# Fitting a nanobody to a helical face of an Alicyclobacillus protein

A surface that mixes charged and greasy side chains poses a chemical problem: a binder must cover the nonpolar parts without leaving polar groups cut off from water and unpaired. The largely helical site studied here, on an antibiotic biosynthesis monooxygenase family protein from Alicyclobacillus, was such a surface.

Target sequence: MKAVYARVIKVVLGAETGWEAQRIVDVLASVQRKFAGFINVKLLADYENGDYVSISFWETKENAMAAYQSIRNQLKQMIGDSFQWEPSVEYFEVYTPKEISLDSNET

Starting nanobody: EVQLVESGGGLVQAGGSLRLSCAASGSTFNAIEIGWYRQAPGKQRVVVASILSSGTTYYSNSVKGRFTISRDNAKNTVYLQMNSLKPEDTAVYYCWLLSDDGRGYWGQGTQVTVSS

Nothing was measured; all structures and outcomes were computed predictions. Residues are numbered sequentially along each chain, not by an antibody convention. Each design added one mutation to the reference, the best design up to that point.

## 1. Y58N

Predicted binding of the Y58N variant fell below that of the reference, the starting nanobody. Tyr58, in the binder's CDR2, had rested against the target's Arg23 and Asp26 and hydrogen-bonded to the aspartate. With asparagine, the complex could not be modelled reliably. The shorter amide probably could not replace the ring's surface or the hydroxyl's reach.

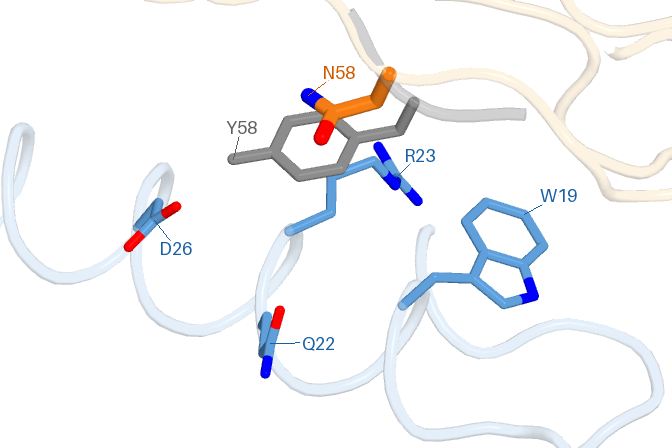
Y58N, with the old side chain gray, the new one orange, and the target's Trp19, Gln22, Arg23 and Asp26 blue. Each close-up shows one of several predicted models, with close polar atoms joined by dashes; a bond that most other predictions lack is treated as absent in the text.

## 2. F29L

F29L left predicted binding essentially unchanged. Neither phenylalanine nor leucine at this CDR1 position made lasting contact with the target, so the exchange had little to disturb. The reference stood.

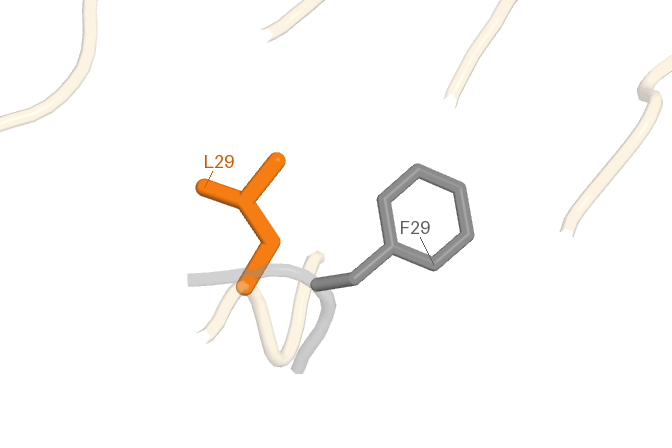
F29L, with no target residue near enough to draw.

## 3. S50E

With S50E in place, the binder was predicted to underperform the reference by a wide margin. Ser50 in CDR2 had hydrogen-bonded to the target's Arg23. Glutamate might seem a natural partner for arginine, yet no dependable binding arrangement emerged. The binder's Glu33 already paired with that arginine, and another long, acidic side chain may have crowded the spot.

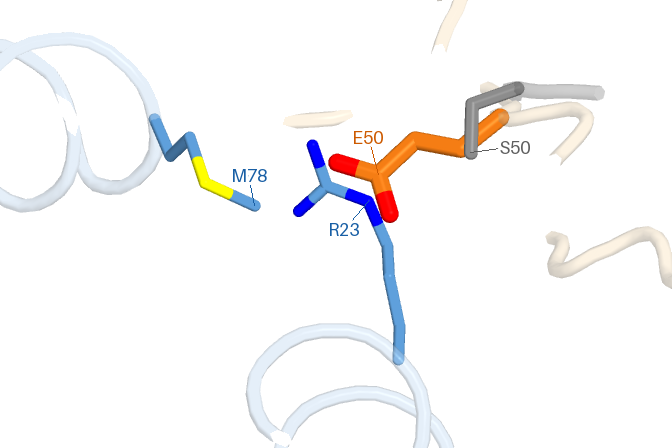
S50E overlaid on the earlier design's pose, with the target's Arg23 and Met78.

## 4. T28I

Following T28I, predicted binding was enhanced, and this design became the reference. Neither side chain at this CDR1 position engaged the target steadily. Elsewhere, the binder's Gln44 came to rest on the target's Asp81, while the binder's Asp100 lost its salt bridge to the target's Lys34. These shifts did not clearly explain the gain.

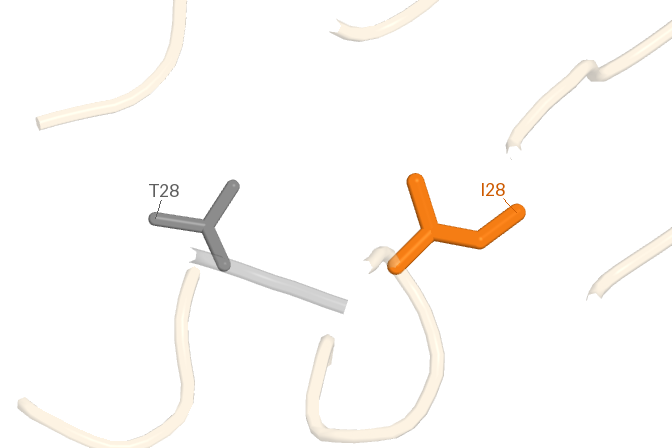
T28I, with the old binder overlaid on the new pose and no target residue near enough to draw.

## 5. Y59R

Given Y59R, the binder was expected to hold the target about as strongly as the reference, which was kept. Tyrosine and arginine at this CDR2 position both only grazed the target's Trp19, probably too lightly for their different chemistry to matter.

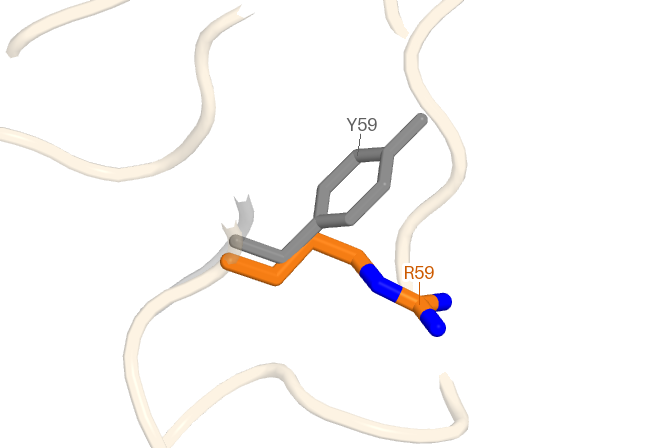
Y59R, with no target residue close enough to show.

## 6. Y58W

Y58W rendered the modelled binder far less sticky toward the target. Tyr58's packing on the target's Arg23 and Asp26 gave way to an uncertain placement of the whole binder. Tryptophan is aromatic, but bulkier and without the hydroxyl. Together with Y58N, this suggested that both tyrosine's size and its hydrogen bond to Asp26 suited the site.

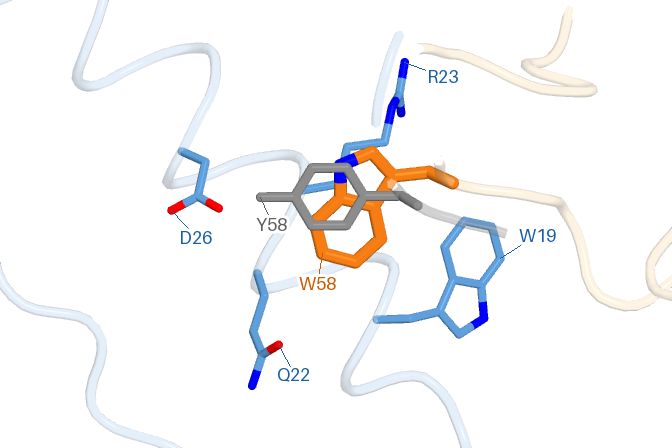
Y58W beside the target's Trp19, Gln22, Arg23 and Asp26.

## 7. L52K

For L52K, the prediction was a large loss in binding relative to the reference. Leu52 in CDR2 had only brushed the target's Asp26 and Val27, yet the lysine variant yielded no trustworthy complex. So light a contact explained little, although a positive charge near the target's Val27 and Arg23 may have been unwelcome.

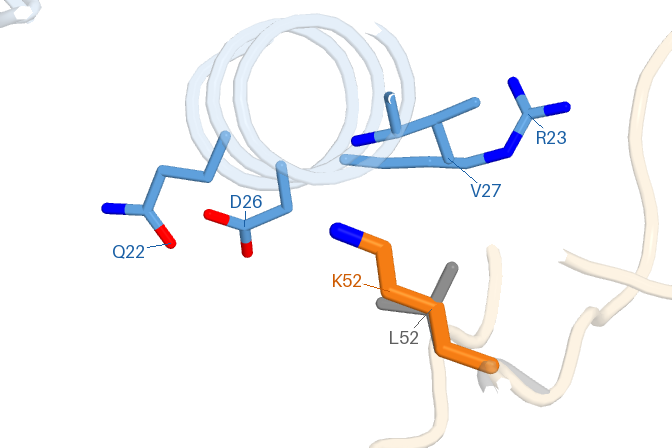
L52K overlaid on the earlier design's pose, with the target's Gln22, Arg23, Asp26 and Val27.

## 8. I34V

I34V made no real difference to predicted binding and was not kept. Neither residue at this CDR1 position held contact with the target. The binder's Tyr37 gained packing and a hydrogen bond with the target's Met78, and the backbone of the binder's Gly102 bonded to the target's Gln74, but these additions brought no clear advantage.

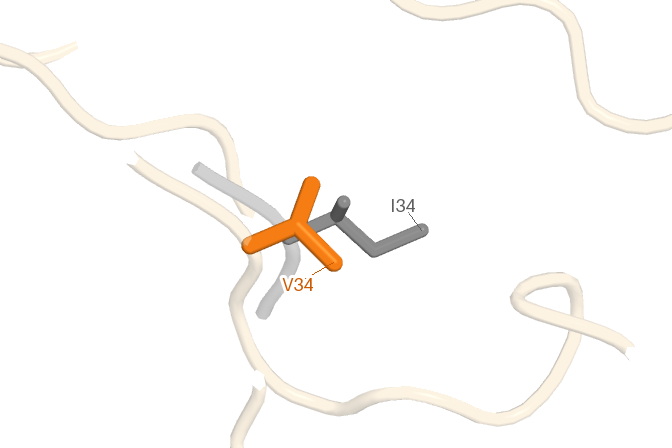
I34V, with no target residue within drawing range.

## 9. G102I

Carrying G102I, the binder outperformed the reference in the predictions and replaced it. Gly102 in CDR3 had scarcely reached the target's Gln74, whereas isoleucine settled against the target's Val31, Lys34 and Phe35. Covering this largely nonpolar patch probably drove the gain. The binder's Ile32 also met the target's Lys34, while the binder's Trp96 packed against the target's Met78 and its Tyr37 hydrogen-bonded to that methionine's backbone.

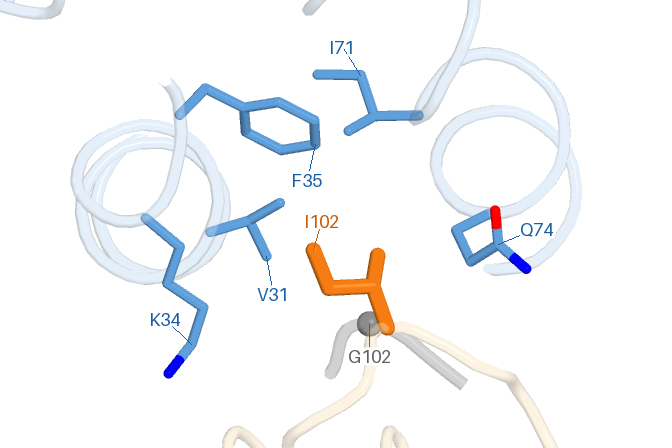
G102I among the target's Val31, Lys34, Phe35, Ile71 and Gln74.

## 10. R103W

After R103W, computed binding was reduced. Arg103 in CDR3 had skimmed the target's Gln74, and tryptophan found no stable partner. Hydrogen bonds from the binder's Tyr37, Ser50 and Trp106 to the target's Met78, Arg23 and Gln77, respectively, disappeared. The bulky ring may have unsettled the loop and shifted the binder.

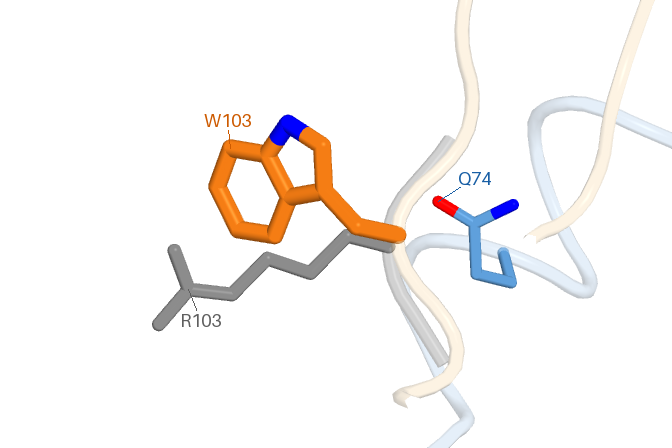
R103W near the target's Gln74.

## 11. I32K

Mutated by I32K, the binder was expected to bind less strongly. Ile32 in CDR1 had lain against the target's Val31 and Lys34. Lysine kept the valine contact but brought its positive charge close to that of Lys34, a likely source of repulsion. The binder's Trp96 also lost its packing on the target's Met78.

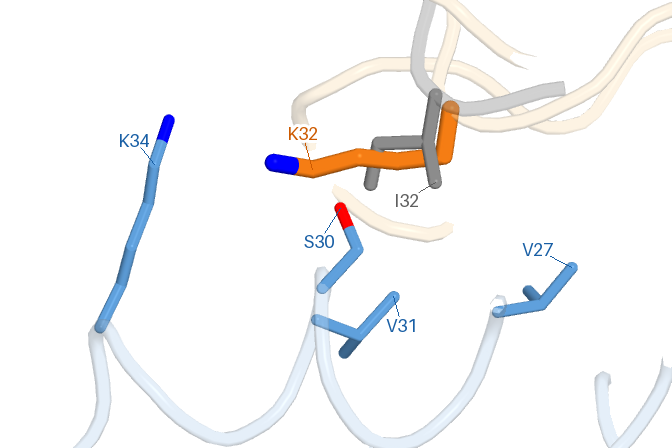
I32K facing the target's Val27, Ser30, Val31 and Lys34.

## 12. L98Q

L98Q made the binder much less sticky in the predictions. Leu98 in CDR3 had packed against the target's Gln74, and glutamine hydrogen-bonded to it instead. The binder's Ile32 moved from the target's Lys34 toward Val27 and Ser30, and the binder's Tyr37 and Trp96 lost contacts with the target's Met78. The new bond apparently could not repay the loss of leucine's nonpolar fit.

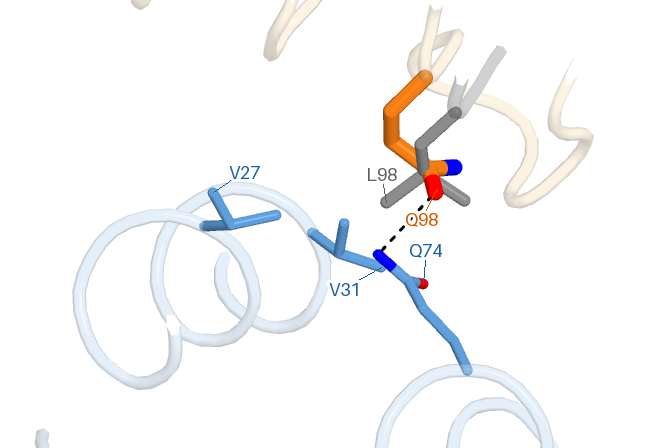
L98Q with the target's Val27, Val31 and Gln74.

## 13. R103E

The R103E variant reached rough parity with the reference in predicted binding and was not adopted. Like arginine, glutamate at this CDR3 position made only glancing contact with the target's Gln74. Reversing the charge was tolerated, which suggested that tryptophan's earlier cost came from its bulk or greasiness rather than the missing positive charge.

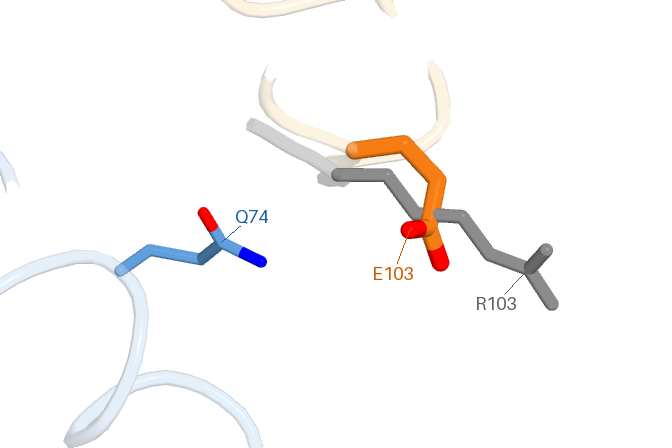
R103E near the target's Gln74.

## 14. L98T

L98T sharply weakened predicted binding. Threonine, like glutamine, traded leucine's packing for a hydrogen bond to the target's Gln74. The binder's Ile32, Tyr37 and Trp96 lost contacts with the target's Lys34, Met78 and Gln77, respectively. Polar side chains of different lengths had now fared similarly, pointing to a need for nonpolar bulk.

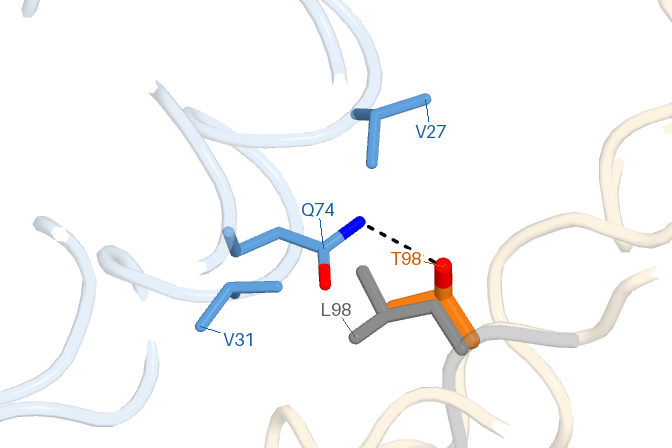
L98T with the target's Val27, Val31 and Gln74.

## 15. E33L

With E33L, the binder surpassed the reference in predicted binding and took its place. Glu33 in CDR1 had formed a salt bridge with the target's Arg23 while lying against Val27. Leucine gave up the bridge but packed on the target's Val27 and Met78, and the binder's Tyr37 lost its hydrogen bond to Arg23.

The binder's framework also engaged a target loop: Arg45 formed a backbone-to-backbone hydrogen bond with Asp81, Val46 packed on Ser82, and the backbone of Val47 bonded to that serine. Burying a charge beside greasy residues is costly, so leucine's fit and the added loop contacts plausibly outweighed the ion pair.

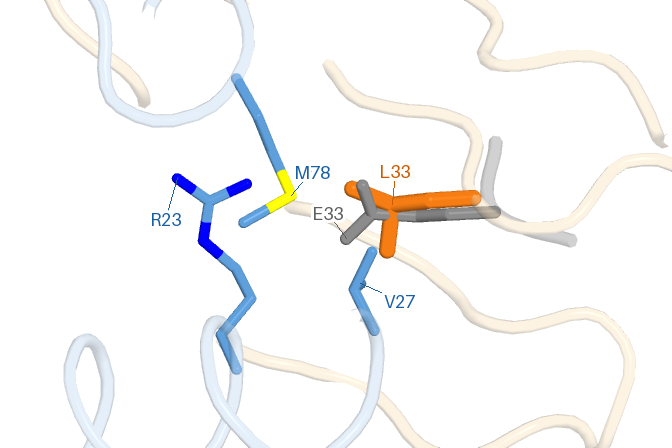
E33L among the target's Arg23, Val27 and Met78.

## 16. I102S

Following I102S, predicted binding dropped steeply, so the reference was retained. Ile102 in CDR3 had by now nestled against the target's Val31, Phe35 and Ile71. Serine lost that packing and offered a backbone hydrogen bond to the target's Gln74, while the binder's Gly104 lost its own bond to that glutamine. Like the original glycine, serine was probably too small to cover the patch.

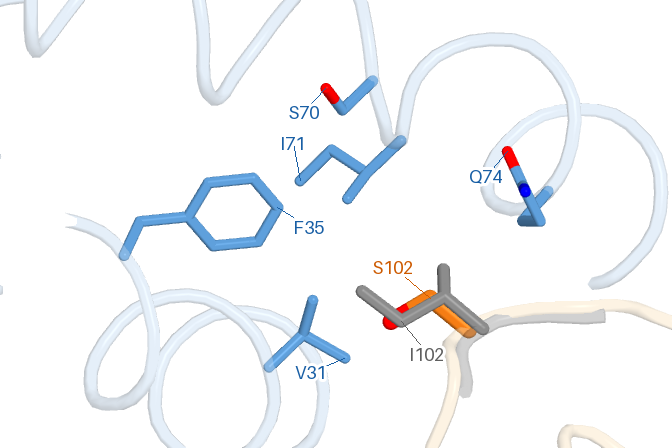
I102S with the target's Val31, Phe35, Ser70, Ile71 and Gln74.

## What the predictions favored

The best design combined T28I, G102I and E33L. Its interface was modelled with confidence, and its predicted binding was far better than the starting nanobody's.

Final nanobody: EVQLVESGGGLVQAGGSLRLSCAASGSIFNAILIGWYRQAPGKQRVVVASILSSGTTYYSNSVKGRFTISRDNAKNTVYLQMNSLKPEDTAVYYCWLLSDDIRGYWGQGTQVTVSS

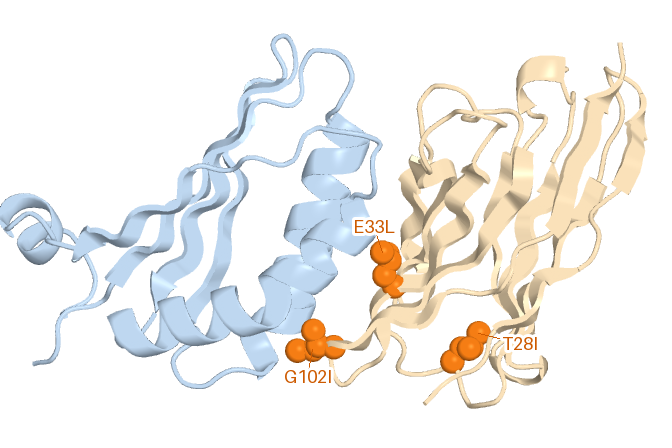
The final complex, with the target pale blue, the binder pale orange and the side chains that differ from the start as orange spheres.

The predictions favored aliphatic side chains over the target's nonpolar stretch: the binder's Leu33 against Val27 and Met78, Ile102 against Val31, Phe35 and Ile71, and Ile32 against Val31 and Lys34. Leucine was also preferred at binder position 98, beside the target's Gln74. Ile28 helped for unclear reasons.

At the target's Arg23 and Asp26, the predictions favored keeping the binder's small Ser50 and hydroxyl-bearing Tyr58. The binder's Tyr37, Trp96 and framework residues 44 to 47, never mutated, supplied further contacts from the target's Gln77 to Ser82.

The changes to avoid, by these predictions, were polar replacements at binder positions 98 and 102, lysine at 32 or 52, glutamate at 50, asparagine at 58, and tryptophan at 58 or 103. Where a binder side chain faced a nonpolar patch on this target, close packing was favored over a hydrogen bond or salt bridge.